The target is epididymal secretory protein 4-like isoform X1, from Colubrinae.

Target sequence: MKLLLGSLLLAGVCWLGAAMDFTTMSNFKSKKMSGEWHPVANIVIEKQFPQYTLKAMPKGGLSYSYRYLANGKCKTRRFRFAEQGQAGKYKITSQATTQILDTDYESYIISYIERGMDAFLTLASKEKTMSSDLETKFKEFASTAGVTGEVVPLISTETC

Starting minibinder: SEEQEERDAAIAKEILAVVDRAGDRIIELSKQGKFDELSAVAQAGASEAKRLARDNNVTVPEQDVEFSIFLALNRVPSQQGVDALDNLLELVLQ

This is the structural model for those sequences.
């Protein structure tokens, strides 16, 4: 059981990393994504994510920032999510991309993150905890999109 | 030239791999409670990444490194590990 379950989880992770091709949102508006967001669930490996802030950039793309405490000091780090010619798709690094798959701009974001062989689907909320309505929406989205795996609730950690 | 760009890209990928391995080692040691070893791992990883950059005249791929550390920060189970990952990042980007 444990070895079989571990093998299934690894196979699921590898399958998720096999270049999922999601439909882009119609009329996606990067400028409406600005704000503070709380990761509240994902499918696959990561157990926690810090809360983060998105800011629409004047020339396109998004600025993603997060904070953490290190050596007694509050650190702020930023990435630029560079536009990739399709609305809602961004390059983070030479090996990492993200795609915003569904959002109402006000309460939730469903996104897909891919780095090398690793991939996962995430849900972020304006609230620190996942409501049952959002949990249902995320599970239905994942099922419809053919994404398999257990939904792992996340705890949005306080940062600085 | 195209050949120089390919070599530079390969070196940048090697630099990132060094940082990834150092981050993974910090996470592993943190899980084992071996906090005394974290500083040495961070310093060794940063020194090797910077040596590769210097020896090959290649710029550190800063956002790739920052994203690698971001992912490691979300996996490390100790504050000592967070501190070591931050030290690794700052040393590499100096």
């Amino acid at each position: 059981m444990k070895l079989l379950l571990g093998s299934l989880l690894l196979a699921g992770v590898c399958w998720l990393g096999a270049a999922m091709d999601f439909t882009t949102m119609s009329n996606f508006k990067s400028k409406k994504m600005s704000g503070e967001w709380h990761p509240v669930a994902n499918i696959v490996i990561e157990k926690q994510f810090p809360q983060y802030t998105l800011k629409a950039m004047p020339k396109g793309g998004l600025s993603y920032s997060y904070r953490y405490l290190a050596n007694g000091k509050c650190k702020t780090r930023r990435f630029r999510f560079a536009e990739q010619g399709q609305a809602g798709k961004y390059k983070i690094t030479s090996q990492a991309t993200t795609q915003i798959l569904d959002t109402d701009y006000e309460s939730y974001i469903i996104s897909y993150i891919e780095r090398g062989m690793d991939a996962f689907l995430t849900l972020a909320s304006k609230e620190k905890t996942m409501s049952s309505d959002l949990e249902t929406k995320f599970k239905e989205f994942a099922s419809t999109a053919g994404v398999t795996g257990e939904v792992v609730p996340l705890i949005s950690t306080e940062t600085c | 030239s195209e050949e120089q760009e390919e070599r530079d890209a390969a070196i940048a990928k090697e630099i990132l791999a060094v940082v990834d391995r150092a981050g993974d080692r910090i996470i592993e040691l943190s899980k084992q409670g071996k906090f005394d070893e974290l500083s040495a791992v961070a310093q060794a990883g940063a020194s090797e990444a910077k040596r590769l950059a210097r020896d090959n005249n290649v710029t550190v791929p800063e956002q790739d490194v920052e994203f690698s550390i971001f992912l490691a920060l979300n996996r490390v189970p100790s504050q000592q590990g967070v501190d070591a990952l931050d030290n690794l990042l700052e040393l590499v980007l100096q």

Every structure and binding outcome here is a computed prediction, not a measurement.

## Step 1

Can you tell whether changing the binder's aspartate 24 to asparagine, aspartate 64 to glutamate and phenylalanine 70 to tryptophan improves affinity? Asp24 has no steady contact, Asp64 meets the target's Thr93 and Ser94, and Phe70 lies against its Phe49, Tyr64, Tyr66 and Phe79.

Result: Yes, predicted affinity improves, making this the running best. Trp70 leaves Phe49, reaches the target's Ile113 and Phe120, and hydrogen-bonds to Tyr64, while Glu64 loses the Ser94 bonds. The larger ring plausibly fills this aromatic pocket better, though the three changes share the credit.

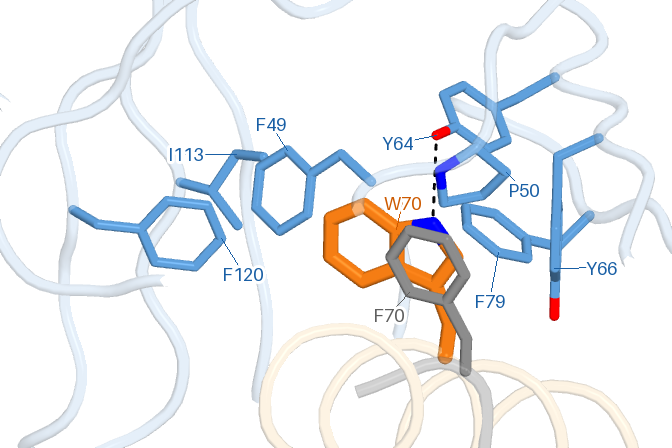
Phenylalanine 70 to tryptophan near target Tyr64, Tyr66 and Phe79, with the old side chain gray, the new orange and the target blue. Dashes in these pictures mark polar contacts in a single prediction; the description keeps to bonds found in a majority of the models.

## Step 2

Does changing lysine 13 to leucine and arginine 75 to asparagine improve recognition? Lys13 grazes the target's Gln95, and Arg75 its Lys47 and Asp118.

Result: No, predicted recognition is about the same, so the running best stands. Leu13 settles against Gln95 and Asn75 against Lys47, apparently to little effect.

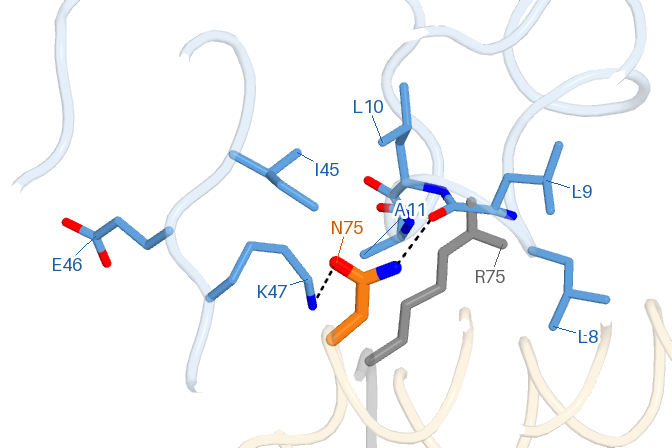
Arginine 75 to asparagine near target Glu46 and Lys47.

## Step 3

Consider glutamine 63 to lysine with aspartate 83 to leucine: better binder, worse or equivalent? Gln63 touches the target's Phe79 and hydrogen-bonds to its Arg80 and Ile92 backbone; Asp83 bonds to its Asn71 backbone.

Result: A worse predicted binder. Neither replacement keeps those bonds, and the binder's Asn87 also lets go of Asn71. Leu83 rests on the target's Ala70 and Asn71, but packing probably cannot repay the lost polar contacts.

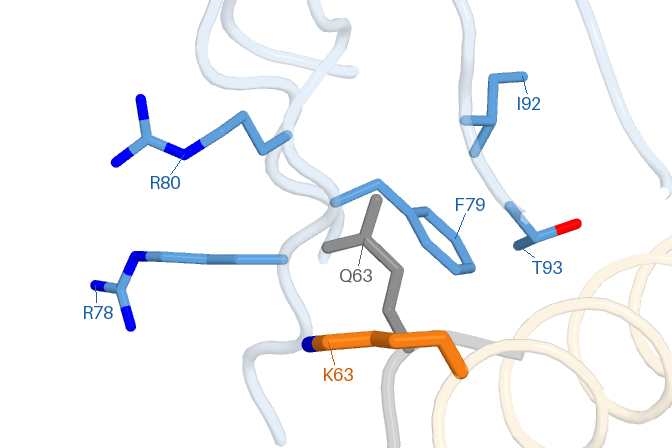
Glutamine 63 to lysine near target Phe79, Arg80 and Ile92.

## Step 4

Would arginine 75 to phenylalanine with aspartate 86 to glutamate loosen the hold? Arg75 only skims the target, while Asp86 hydrogen-bonds to the target's Tyr68 and forms salt bridges with its Lys75 and Arg77.

Result: No, the modelled hold is essentially unchanged. Glu86 preserves the charge and those interactions. Phe75 finds the target's Val13 and Ile45, perhaps offsetting the backbone bonds that the binder's Gln63 loses.

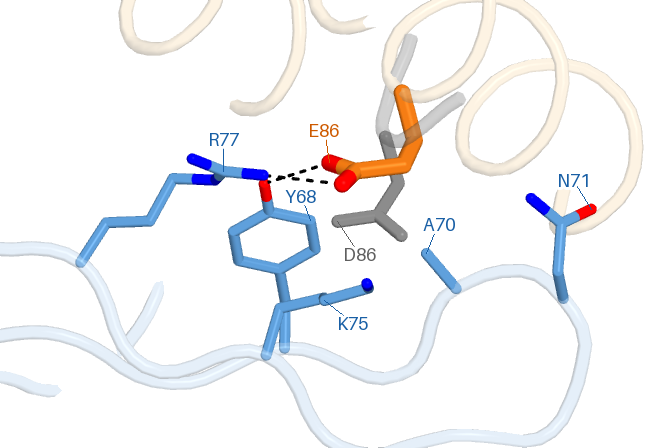
Aspartate 86 to glutamate near target Tyr68, Lys75 and Arg77.

## Step 5

Do aspartate 20 to tyrosine, glutamate 66 to glutamine and leucine 73 to isoleucine raise affinity? Asp20 pairs with the target's Arg115, Glu66 brushes its Tyr66, Arg77 and Arg78, and Leu73 contacts its Tyr66 and Tyr68.

Result: No, predicted affinity drops. Gln66 bonds to the Arg78 backbone, but Tyr20 loses Arg115, Ile73 loses Tyr66, and the binder's Trp70 loses its hydrogen bond. Isoleucine's branching may disturb the neighbouring pocket.

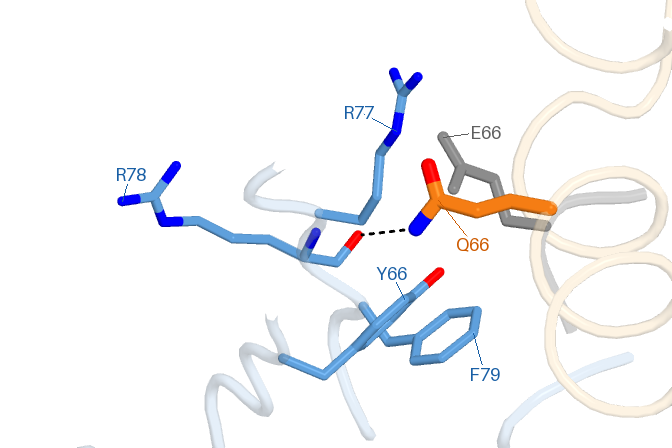
Glutamate 66 to glutamine near target Arg78 and Phe79.

## Step 6

Is recognition improved by aspartate 20 to tryptophan and valine 82 to aspartate? Asp20 holds its salt bridge to the target's Arg115, and Val82 leans on the target's Tyr68.

Result: No, computed recognition stays about level. Asp82 scarcely reaches the target, and Trp20 lies against Arg115. An aromatic ring can favor arginine's positive charge, so it may replace the salt bridge.

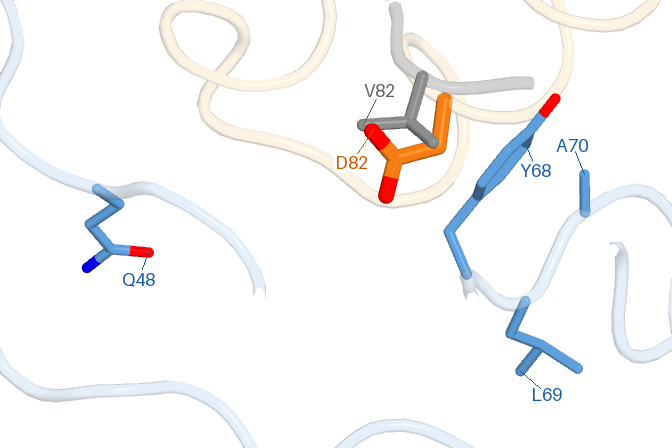
Valine 82 to aspartate near target Tyr68, Leu69 and Ala70.

## Step 7

Take aspartate 83 to glutamate and aspartate 86 to glutamate: better, worse or equivalent? Asp83 binds the target's Asn71, and Asp86 its Tyr68, Lys75 and Arg77.

Result: Worse, by prediction. Glu83 keeps the backbone bond, but Glu86 loses the Lys75 salt bridge and the binder's Asn87 loses Asn71. Since Glu86 is tolerated in step 4, suspicion falls on the extra length at 83, or on the combination.

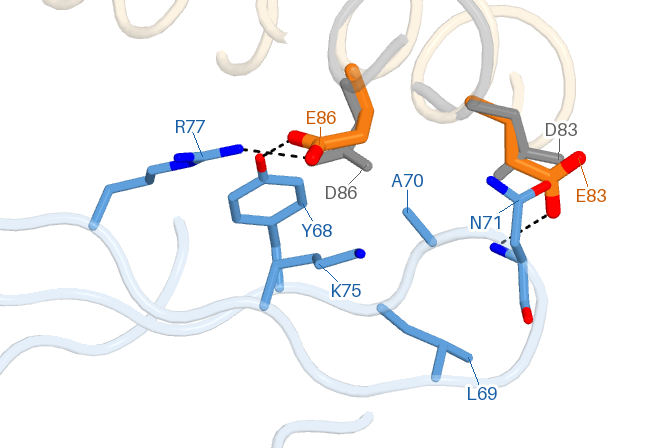
Aspartates 83 and 86 to glutamate near target Asn71, Lys75 and Arg77.

## Step 8

Would you expect lysine 13 to arginine, aspartate 83 to asparagine and asparagine 87 to glutamate to loosen the hold? Lys13 grazes the target's Gln95; Asp83 and Asn87 both hydrogen-bond to its Asn71.

Result: Yes, the predicted hold loosens. Arg13 still just grazes Gln95, Asn83 adds a bond to Asn71, and Glu87 has no lasting contact. The target's loop may prefer the original pairing.

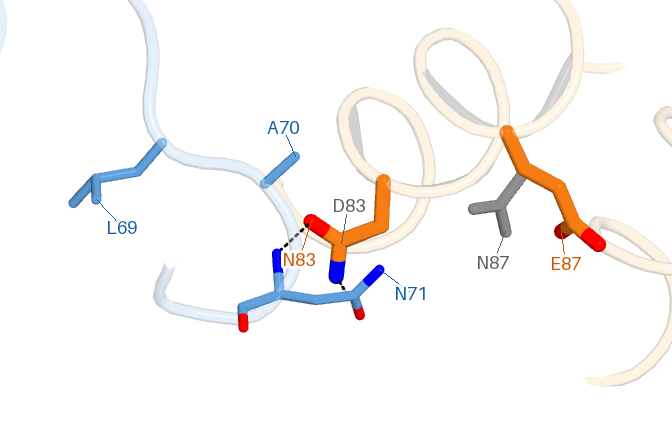
Aspartate 83 to asparagine and asparagine 87 to glutamate near target Ala70 and Asn71.

## Step 9

Will leucine 71 to asparagine and aspartate 86 to leucine improve affinity? Leu71 sits against the target's Arg115 and Phe120, and Asp86 engages its Tyr68, Lys75 and Arg77.

Result: No, predicted affinity falls sharply. Asn71 on the binder loses Phe120, and Leu86 merely rests on Tyr68. Removing an acid from between two positive side chains is a likely cost, though the lost hydrophobic contact may contribute.

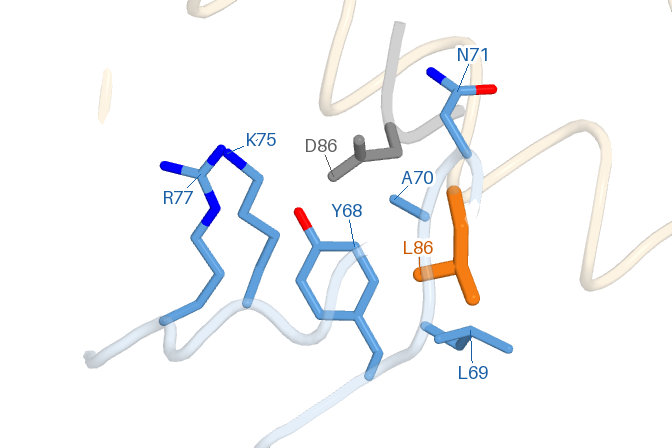
Aspartate 86 to leucine near target Tyr68, Lys75 and Arg77.

## Step 10

Do glutamine 63 to glutamate, glutamate 64 to histidine and glutamate 66 to histidine improve recognition? Gln63 bonds to the target's Arg80 and Ile92 backbone, Glu64 touches its Thr93, and Glu66 skims its Arg77 and Arg78.

Result: No, predicted recognition is far worse, and no reliable bound arrangement emerges. Glutamate cannot donate hydrogen bonds as glutamine does, which could matter, but there are no dependable contacts to check.

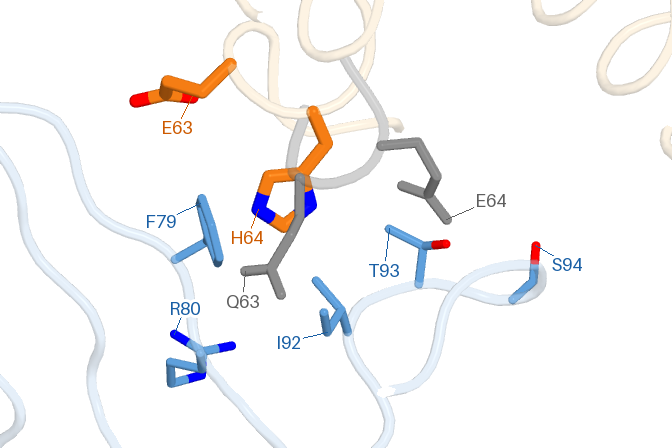
Glutamine 63 to glutamate and glutamate 64 to histidine, overlaid on the earlier pose near target Arg80, Ile92 and Thr93.

## Step 11

How do you rate lysine 13 to tyrosine with proline 77 to lysine: better, worse or equivalent? Lys13 lightly touches the target's Gln95, and Pro77, in a binder loop, its Lys47.

Result: A much worse predicted binder. Tyr13 meets Gln95, Lys77 finds no steady partner, and the binder's Leu71 and Asn87 each lose a contact. That hardly explains so large a drop; perhaps proline's rigidity positions the following helix.

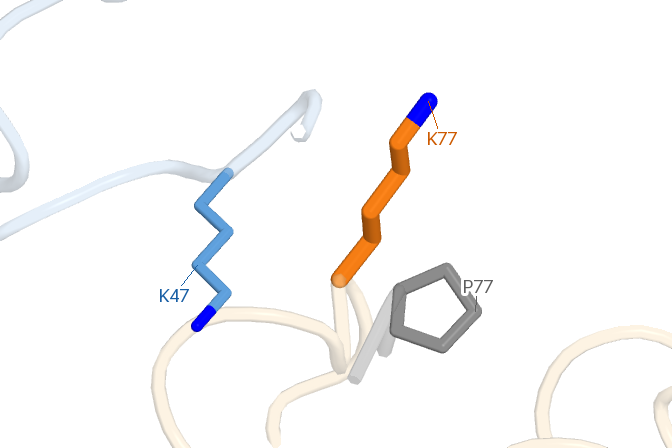
Proline 77 to lysine near target Lys47.

## Step 12

Would serine 68 to alanine, aspartate 86 to glutamate and leucine 89 to isoleucine weaken the hold? Ser68 brushes the target's Arg115, Asp86 pairs with its Lys75 and Arg77, and Leu89 lies along Arg77.

Result: No, the expected hold is much the same. Each replacement keeps its predecessor's contacts, which suggests that these positions accept close chemical relatives.

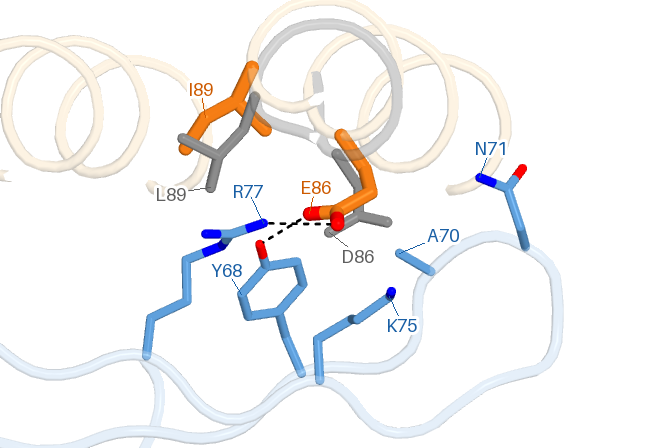
Aspartate 86 to glutamate and leucine 89 to isoleucine near target Lys75 and Arg77.

## Step 13

Can you say whether aspartate 20 to glutamine, asparagine 74 to phenylalanine and aspartate 83 to histidine improve affinity? The old residues contact the target's Arg115, Phe49 and Asn71, respectively.

Result: No, computed affinity drops steeply. Phe74 adds the target's Phe120, but Gln20 loses the salt bridge and His83 disengages. The binder's Leu73 and Gln79 also lose contacts, suggesting that the bulkier rings unsettle this side of the interface.

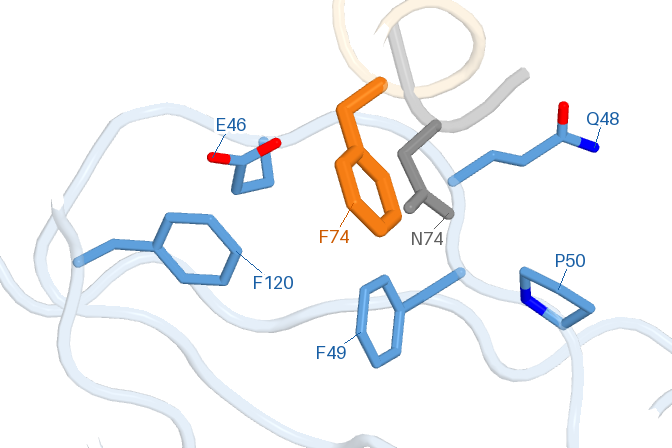
Asparagine 74 to phenylalanine near target Phe49 and Phe120.

## Step 14

Do glutamate 62 to arginine and serine 78 to threonine confer better recognition? Neither old residue touches the target consistently.

Result: Yes, predicted recognition improves, and this becomes the running best. Thr78 makes no steady contact, and Arg62 comes near the target's Arg77, normally an unfavorable pairing. The binder's Glu64 and Ser68 gain hydrogen bonds to the target's Ser94 and Arg115, but they do so in step 2 without benefit, so the contacts leave the gain unexplained.

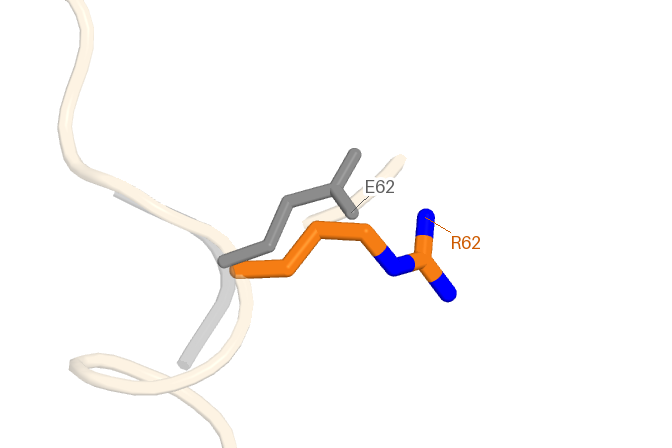
Glutamate 62 to arginine, with no target residue close enough to draw.

## Step 15

Evaluate glutamate 66 to proline with phenylalanine 67 to tryptophan: better, worse or equivalent? Glu66 skims the target's Arg78 and Phe79; Phe67 nestles among its Phe79, Ile92, Thr93, Ala96 and Arg115.

Result: Worse, as modelled. Pro66 contacts Phe79, and Trp67 trades Arg115 for the target's Tyr64 and Phe81, while the binder's Gln63 loses its Arg80 bond. Proline may distort the helix, or tryptophan may crowd the site.

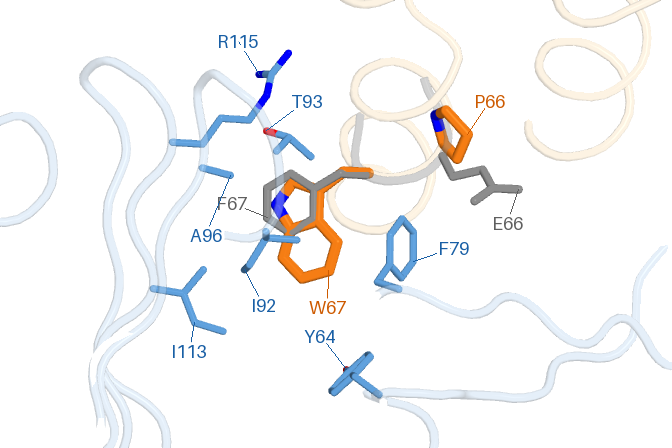
Phenylalanine 67 to tryptophan and glutamate 66 to proline near target Phe79, Ile92 and Arg115.

## Step 16

Would you expect lysine 13 to arginine and glutamate 66 to leucine to loosen the hold? Lys13 now rests on the target's Gln95, and Glu66 lightly touches its Arg78 and Phe79.

Result: Yes, it is predicted to loosen. Arg13 leaves Gln95, Leu66 meets the target's Arg77, and the binder's Ser68 loses its bond to Arg115. An acid at 66 may suit the nearby target arginines even without close contact.

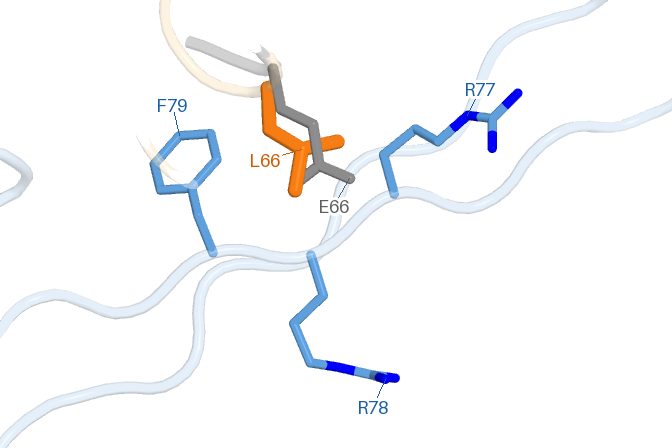
Glutamate 66 to leucine near target Arg77, Arg78 and Phe79.

## What this target wants

The best design comes from step 14 and carries Asn24, Arg62, Glu64, Trp70 and Thr78. It is predicted to bind better than the start, with a confidently modelled interface.

Final sequence: SEEQEERDAAIAKEILAVVDRAGNRIIELSKQGKFDELSAVAQAGASEAKRLARDNNVTVPRQEVEFSIWLALNRVPTQQGVDALDNLLELVLQ

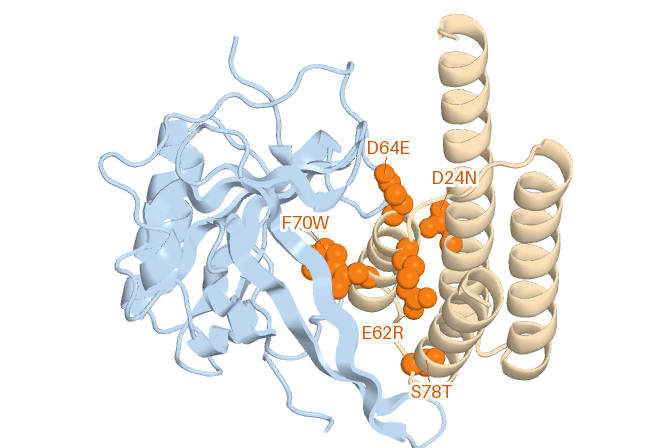
The final complex, with the target pale blue, the binder pale orange and the changed side chains as orange spheres.

The predictions favor a hydrophobic core on the binder's third helix: Phe67 by the target's Phe79 and Ile92, Trp70 in the aromatic pocket, and leucines at 71 and 73. Beside it, Gln63 hydrogen-bonds to the target's backbone. On the fourth helix, they favor Asp83 and Asn87 at the target's Asn71, and acids facing its Lys75 and Arg77: aspartate or glutamate at 86, supported by the untested Glu90.

Binder positions 20, 75 and 82 appear more forgiving. The predictions argue against losing the charge at 86 or replacing Gln63, Glu66, Pro77 or Asp83, although each of those changes comes with others, so no single one can be blamed.